Designing a minibinder for an Actinomycetes nucleotidyltransferase family protein

Target sequence: MSGPIVLERTIAVHHRLRDAGIPNAVGGALALAYHVDDPRATQDIDINVWVPGDRASDVLDALPADVPWTDETLAVIARDEQVRIFWPVASQVPIPLDLFFASDELHRVAAQRCLTVPMLKTSVEILSATDLAVFKALFDRPKDWPDILALRDAHDSTLDLAEAIRWVTDLVGADDDRVRKLGDLCRHTAG

Starting binder sequence: MEFKEGKRYRSTPELDGKEYILESIIYAEDGKKYLFTPESNDENEGVVFIVKEENADKYFEEIE

Predicted complex (target, then binder):
């Protein structure tokens, strides 16, 4: 009955935003699962919203009615260009909904190369492997690096690590450790 | 082993050892992937697994 709640909610957000004229794509672990070979658990909903944070009220107004947001939600978006909203599930731990707003040229390019994939009985747009690698490198959490390695090892045709390195370098500077980490992945080739 | 939509499976301990249903088969450019959703009603988790067809036997087993 309440089987794929995370998927139903992902579809609902994605489609409602699209139908309101707000372009967006699914990211995070769910998008990663489409690109890699081994199973991935996903519990969070990650949506890249291809409009700037000053459009936040339009975005929040388009969300499903049971997503709880307030003026504080708007304030967080204005400050951070992203927000996490805990979306209640009856008698269960809430599902996090993460919204990431467009803040630079990377987001414009990422929007242009999204993939359409099937999800349940419909379809959604997901981030390309290249953009997943870029965003994960920028986040630089310990778990992001094994995820980038999994993208490389899956030999996904939408992965261009050289381009990912160029984007990360342009955004954080050549001396940033994230550039070195990505470069190490390229040099650690299937030799 | 042949996986079928609507049938029940148990994940291996490497994942979480819980019961799942094969909710749908995803037909992608690079082959099939299986979408497994939680079977238990006691904890309607937001956890799902997507796994490549040829890897599914490593992670999921039939339930008698």
């Amino acid at each position: 009955m309440s089987g794929p709640i995370v998927l139903e909610r992902t579809i609902a957000v994605h489609h409602r935003l699209r139908d309101a004229g707000i372009p967006n794509a699914v990211g995070g672990a769910l998008a990663l699962a489409y690109h890699v070979d081994d199973p991935r658990a996903t519990q969070d909903i990650d949506i890249n919203v291809w409009v700037p944070g000053d459009r936040a009220s339009d975005v929040l107004d388009a969300l499903p009615a049971d997503v709880p947001w307030t003026d504080e939600t708007l304030a967080v978006i204005a400050r951070d260009e992203q927000v996490r909203i805990f979306w209640p599930v009856a008698s269960q731990v809430p599902i996090p909904l993460d919204l990431f707003f467009a803040s630079d040229e990377l987001h414009r390019v990422a929007a242009q190369r999204c993939l359409t994939v099937p999800m349940l009985k419909t379809s959604v747009e997901i981030l390309s492997a290249t953009d997943l690698a870029v965003f994960k490198a920028l986040f630089d959490r310990p778990k992001d690096w094994p995820d980038i390695l999994a993208l490389r090892d899956a030999h996904d045709s939408t992965l261009d690590l050289a381009e990912a390195i160029r984007w990360v370098t342009d955004l954080v500077g050549a001396d940033d450790d994230r550039v070195r980490k990505l470069g190490d992945l390229c040099r650690h080739t299937a030799g | 082993m042949e996986f079928k939509e609507g049938k029940r499976y148990r994940s291996t301990p490497e994942l979480d050892g819980k019961e799942y249903i094969l909710e749908s088969i995803i037909y992608a450019e690079d082959g099939k992937k299986y979408l497994f959703t939680p079977e238990s009603n006691d904890e309607n988790e937001g956890v799902v697994f997507i796994v490549k067809e040829e890897n599914a036997d490593k992670y999921f087993e039939e339930i008698e």

All structures and outcomes here are a model's predictions, plausible but untested by experiment.

1. Problem: What happens with glutamine in place of the binder's Glu23 and leucine in place of Phe49? Solution: The modelled interface deteriorates. In the starting design, our baseline, these strand residues rest against the target's Leu120 and Arg40/Ala41, respectively. The mutant cannot be placed reliably, so neither mutation can be singled out.

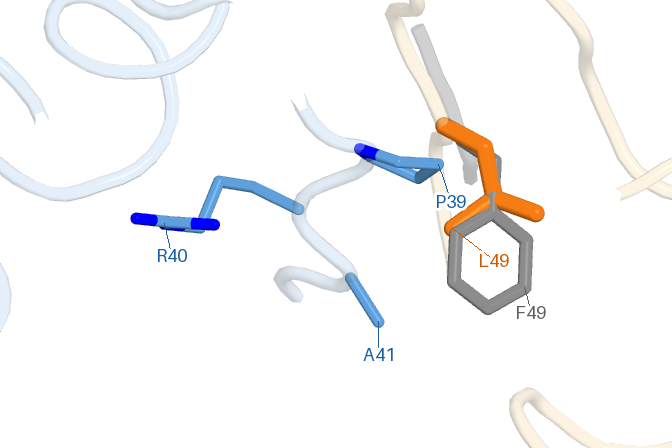
Leucine in place of Phe49 near the target's Pro39, Arg40 and Ala41, with old side chains gray, new ones orange and target residues blue. Dashes in these pictures mark polar contacts in a single prediction; only those that persist from model to model count as bonds in the text.

2. Problem: What about aspartate in place of Asn44 and leucine in place of Gly46? Solution: Predicted binding is about unchanged, and the baseline stays. Both loop residues only graze the target, Asn44 at Gln92 and Gly46 at Val6, Thr42 and Gln43. The mutant's position is too uncertain to interpret.

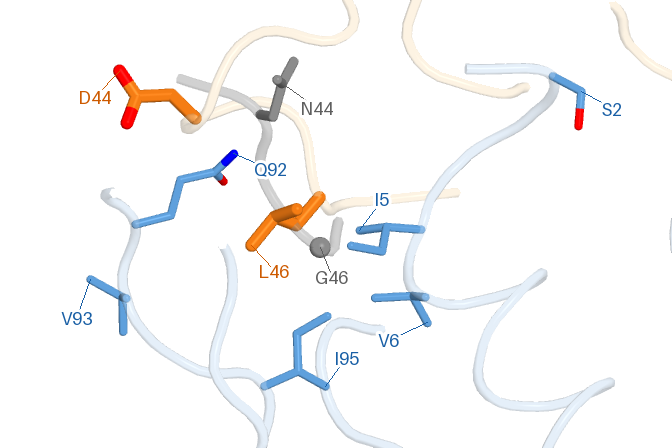
Asp44 and Leu46 near the target's Ile5, Val6 and Gln92.

3. Problem: How do tryptophan in place of Val48 and aspartate in place of Ile50 fare? Solution: The pair is computed to be unfavorable, with no dependable pose. In the baseline's fourth strand, Val48 meets the target's Leu7, and Ile50 its Ala33 and Tyr34. Crowding from tryptophan or a buried charge from aspartate could be responsible.

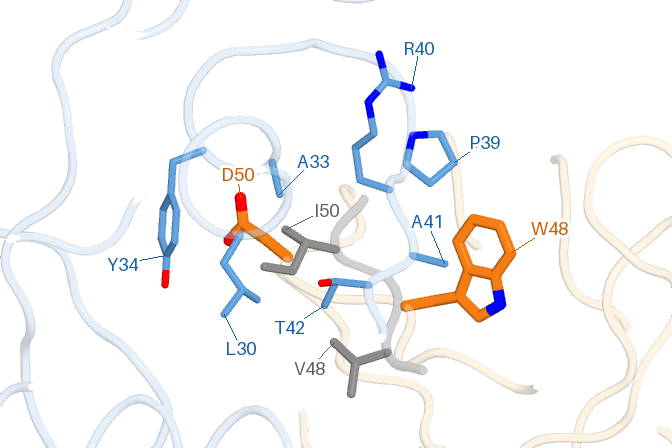
Trp48 and Asp50 near the target's Ala33, Tyr34 and Thr42.

4. Problem: What does glutamate in place of Ser24 do? Solution: It is predicted to boost binding, and the mutant becomes the baseline. From the second strand, serine hardly reaches the target's Leu120. Glutamate lies against it and hydrogen-bonds to the backbone of Leu120 and Lys121, probably thanks to its greater length.

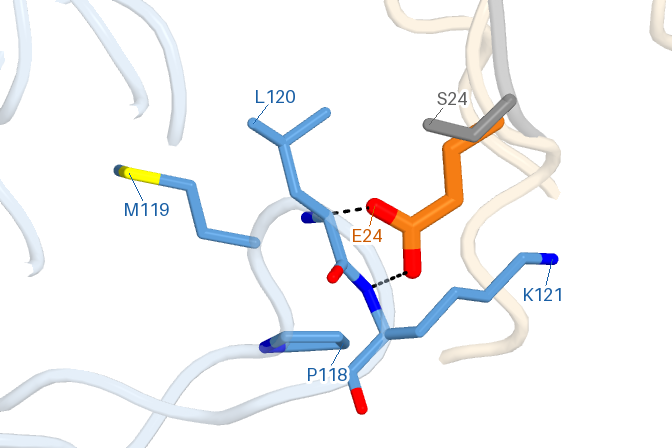
Glutamate in place of Ser24 beside the target's Leu120 and Lys121.

5. Problem: What follows from asparagine in place of Glu43? Solution: The modelled interface is essentially as good as before, and the baseline stands. Neither residue makes lasting contact with the target from this loop position.

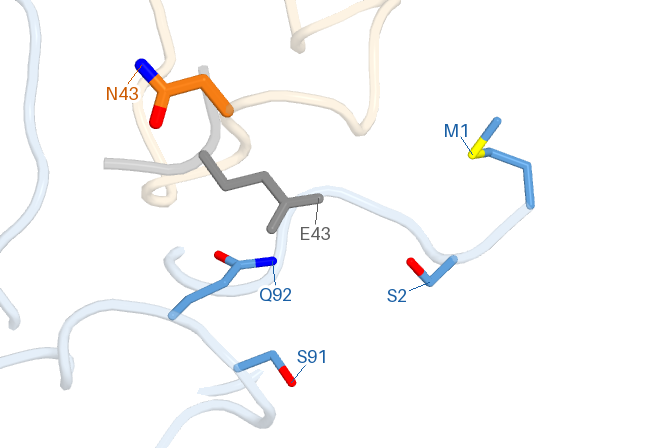
Asparagine in place of Glu43, shown with the target's Ser2 and Gln92.

6. Problem: What about valine in place of Ile26 and phenylalanine in place of Gly46? Solution: The modelled interface improves, and both are kept. Valine retains the target's Pro118 but gives up Tyr34, which the binder's Lys33 now leans on. Where glycine offered no side chain, phenylalanine nestles among the target's Ser2, Ile5, Val89, Gln92 and Ile95. Covering this largely hydrophobic patch plausibly helps, though the mutations are not tested separately.

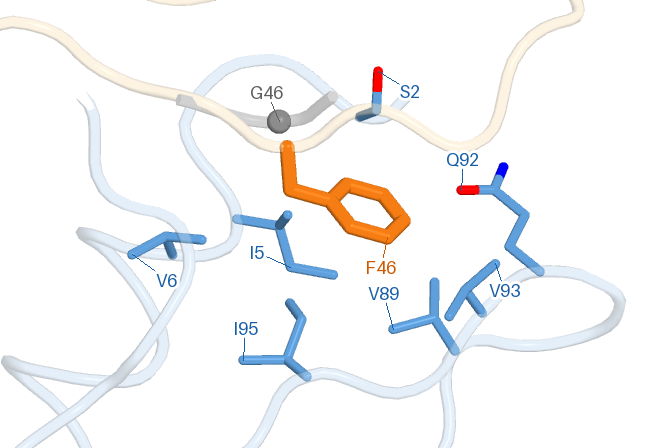
Phenylalanine in place of Gly46 among the target's Ile5, Val89, Gln92 and Ile95.

7. Problem: How do arginine in place of Asn44 and tyrosine in place of Lys52 compare? Solution: They are predicted to diminish binding greatly, and no reliable pose emerges. Asn44 had touched the target's Gln92 and Val93, while Lys52, on the fourth strand, hydrogen-bonded to its His35 backbone and formed a salt bridge with Asp37. Tyrosine cannot supply that charge, one possible cause.

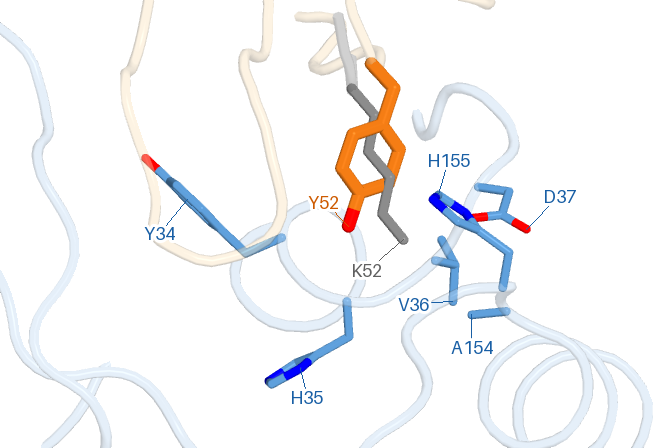
Tyrosine in place of Lys52 near the target's His35, Val36 and Asp37.

8. Problem: What comes of phenylalanine in place of Leu15 and valine in place of Glu45, both in loops? Solution: The modelled interface deteriorates. Phenylalanine meets the target's Pro39 as leucine did, and valine loses glutamate's faint touch on Ser2. The binder's Ala28 and Phe49 also lose contact with Pro118 and Arg40, respectively, so the cost may be indirect.

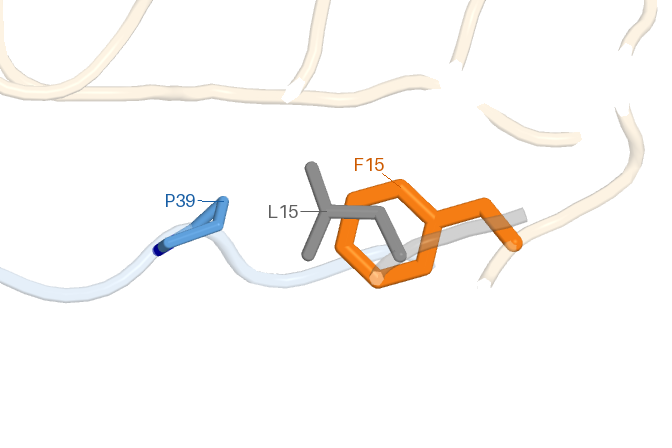
Phenylalanine in place of Leu15 beside the target's Pro39.

9. Problem: What about asparagine in place of Glu23 and leucine in place of Phe46? Solution: This mutant is computed to be highly unfavorable and cannot be positioned with confidence. Glu23 had rested on the target's Pro4. Leucine may cover the Ile5, Val89 and Ile95 patch less well than an aromatic ring, but either mutation could be to blame.

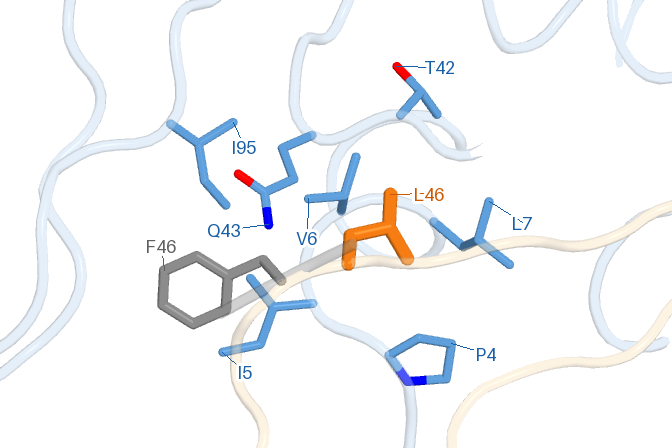
Leucine in place of Phe46 near the target's Ile5, Val6 and Ile95.

10. Problem: What happens with lysine in place of Glu24 and aspartate in place of Glu39? Solution: Predicted binding falls sharply, leaving no trustworthy pose. The binder's loop residue Glu39 has no stable target contact, so suspicion falls on Lys24. It cannot accept backbone hydrogen bonds as glutamate does and may repel the target's Lys121.

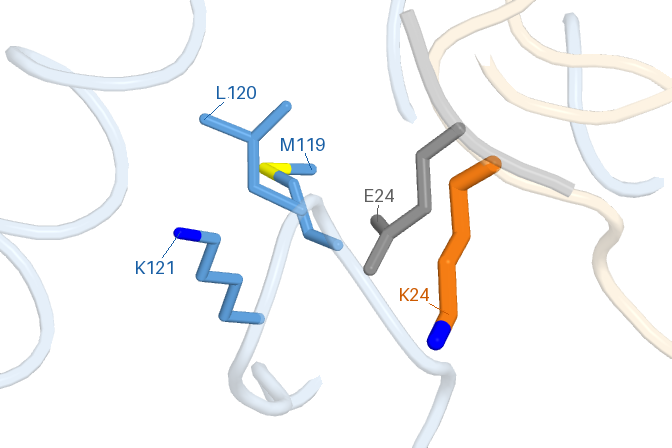
Lysine in place of Glu24 near the target's Leu120 and Lys121.

11. Problem: How do tryptophan in place of Val51 and valine in place of Lys52 fare? Solution: The modelled interface deteriorates severely, and the binder's placement becomes uncertain. Tryptophan may be too bulky where Val51 met the target's Pro39, and losing Lys52 again removes the charge paired with Asp37.

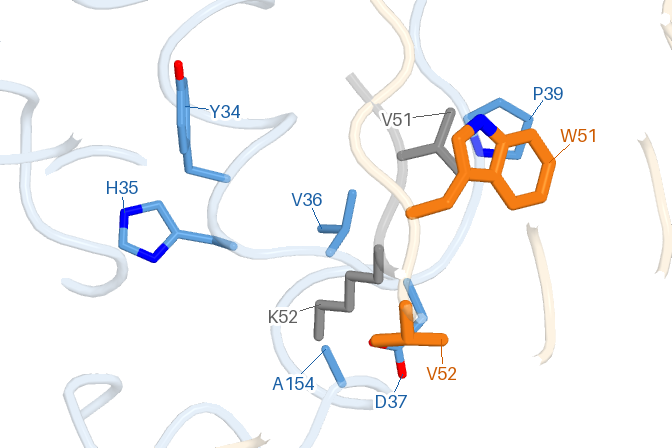
Trp51 and Val52 near the target's Asp37 and Pro39.

12. Problem: What about aspartate in place of Glu24 and glutamine in place of Glu39? Solution: The pair is predicted to diminish binding. Aspartate forms a salt bridge with the target's Lys121 and still bonds to the Leu120 backbone, but loses the Lys121 backbone bond. Glutamine merely brushes Ser2, and the binder's Leu35 leaves the target's Leu7. Reach, as well as charge, appears to matter at position 24.

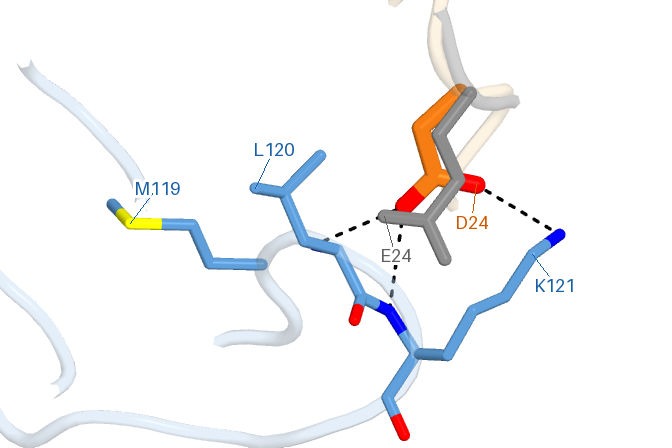
Aspartate in place of Glu24 beside the target's Leu120 and Lys121.

13. Problem: What results from arginine in place of Lys33 and valine in place of Asn55? Solution: The combination is computed to be favorable and becomes the baseline. On the third strand, arginine keeps lysine's packing and backbone hydrogen bond with the target's Tyr34. Valine drops a loop hydrogen bond to the Asp37 backbone. The binder's Glu54 no longer sits near Asp37, perhaps easing repulsion, but the contacts do not clearly explain the gain.

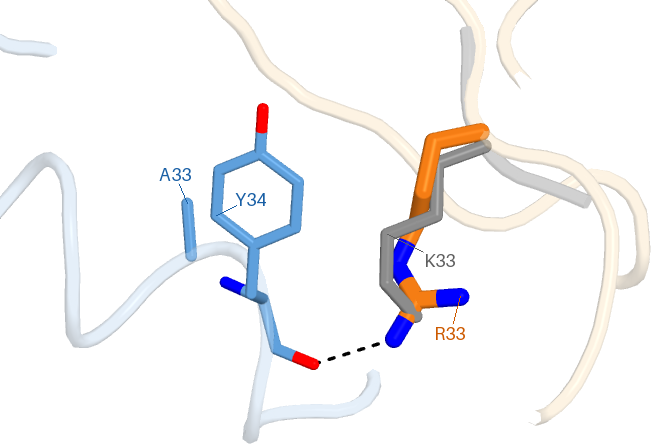
Arginine in place of Lys33 beside the target's Ala33 and Tyr34.

14. Problem: What do leucine in place of Ala28 and proline in place of Ser40 bring? Solution: The modelled interface improves, and both carry forward. Alanine, on the second strand, scarcely met the target's Pro118, whereas leucine spans Tyr34, Val117 and Pro118. In the loop, serine only skimmed Ser2, while proline bonds with it backbone to backbone and lies against Met1. Either added hydrophobic contact could contribute.

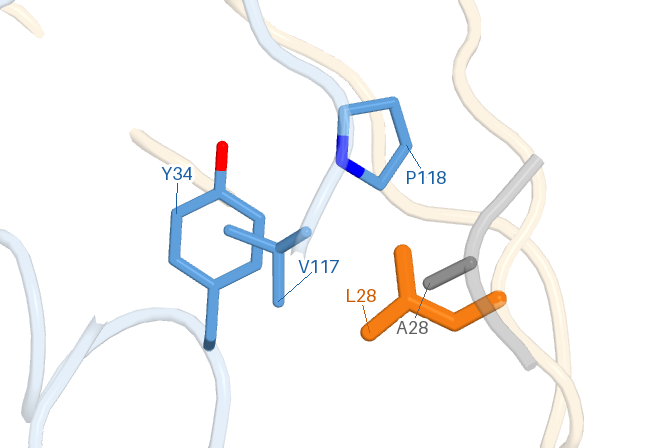
Leucine in place of Ala28 beside the target's Tyr34, Val117 and Pro118.

15. Problem: What about isoleucine in place of Val47 and alanine in place of Val48? Solution: Together they are computed to be unfavorable. Isoleucine touches the target's Gln43 as well as Ala41. Alanine keeps Leu7 and the backbone bond to Thr42 but loses Val6, suggesting it underfills the site. The binder's Leu28 also slips off Val117.

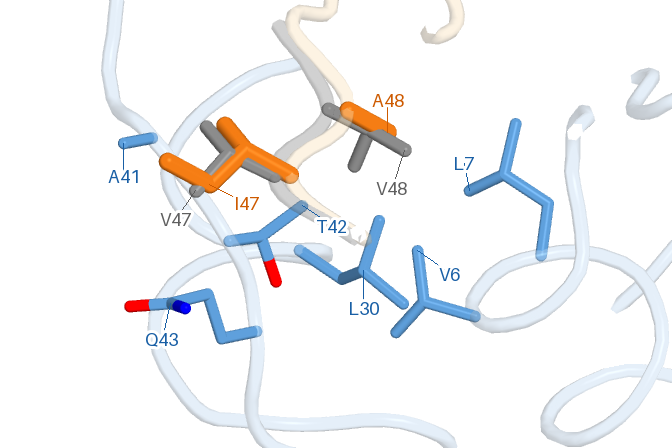
Ile47 and Ala48 near the target's Val6, Leu7, Ala41 and Thr42.

16. Problem: How do valine in place of Ile50 and arginine in place of Glu54 compare? Solution: Predicted binding holds about level, so neither is kept. Valine preserves the contacts with the target's Ala33 and Tyr34. Arginine adds a salt bridge to Asp37 from a previously unengaged loop position, without evident benefit.

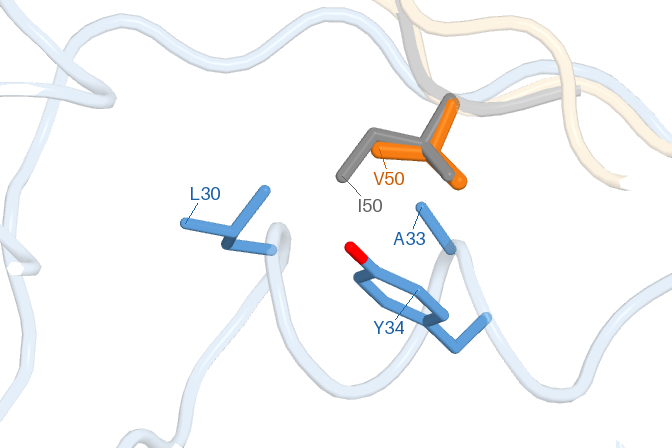
Valine in place of Ile50 near the target's Leu30, Ala33 and Tyr34.

17. Problem: What happens with lysine in place of Glu45 and methionine in place of Ile50? Solution: The modelled interface deteriorates. Lysine reaches the target's Gln92, and methionine retains Ala33 and Tyr34 while adding a backbone bond to Arg40. However, the binder's Glu24, Leu35 and Val48 lose packing against Leu120, Met119 and Val6, respectively, which may outweigh the new contacts.

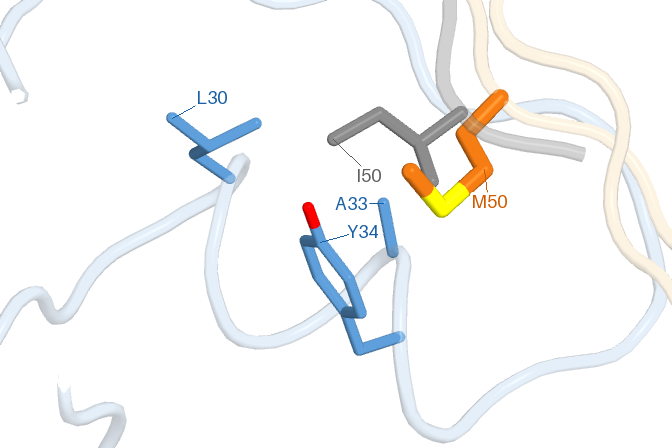
Methionine in place of Ile50 near the target's Leu30, Ala33 and Tyr34.

18. Problem: What about lysine in place of Tyr27 and valine in place of Ile50? Solution: The pair is computed to be roughly neutral and is not adopted. Both residues at strand position 27 only graze the target's Pro118, and valine again matches isoleucine's contacts with Ala33 and Tyr34.

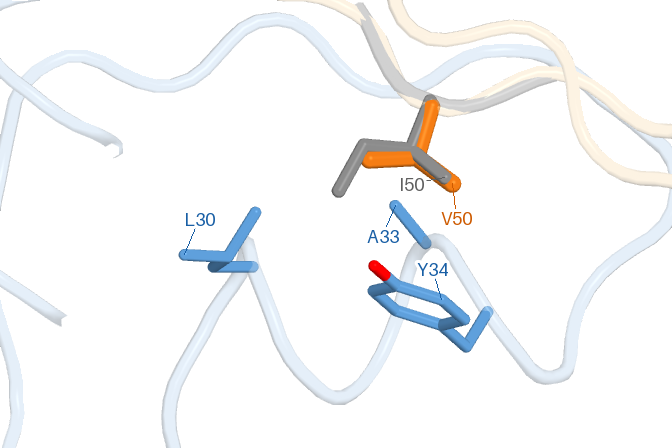
Valine in place of Ile50 beside the target's Ala33 and Tyr34.

The best design is mutant 14, which carries Glu24, Val26, Leu28, Arg33, Pro40, Phe46 and Val55. Its interface is confidently modelled, and its predicted binding is far better than the starting design's.

Final binder sequence: MEFKEGKRYRSTPELDGKEYILEEIVYLEDGKRYLFTPEPNDENEFVVFIVKEEVADKYFEEIE

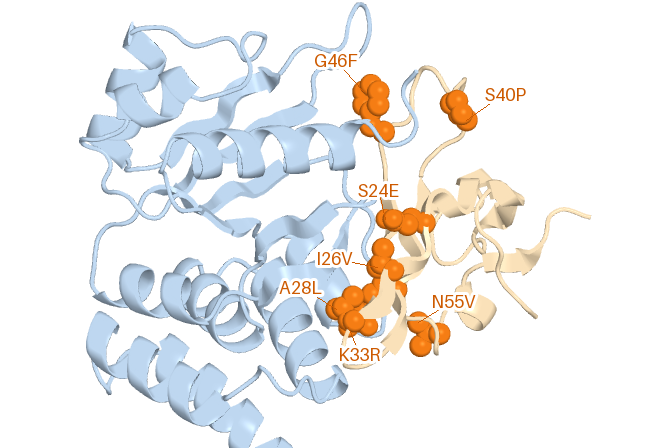
The final complex, with the target pale blue, the binder pale orange and side chains that differ from the start as orange spheres.

The predictions favor hydrophobic coverage of this target: phenylalanine at binder position 46 against Ile5, Val89 and Ile95, leucine at 28 against Tyr34, Val117 and Pro118, and proline at 40 against Met1. Along the binder's fourth strand, they favor valine at 48 against Val6 and Leu7, and isoleucine or valine at 50 against Ala33 and Tyr34. The preferred polar anchors are glutamate at 24 for the Leu120 and Lys121 backbone, arginine or lysine at 33 for Tyr34, and lysine at 52 for Asp37.

Although the evidence comes from paired mutations, the predictions discourage shortening Glu24 or reversing its charge, replacing Lys52, shrinking Phe46 or Val48, and putting tryptophan at 48 or 51 or aspartate at 50.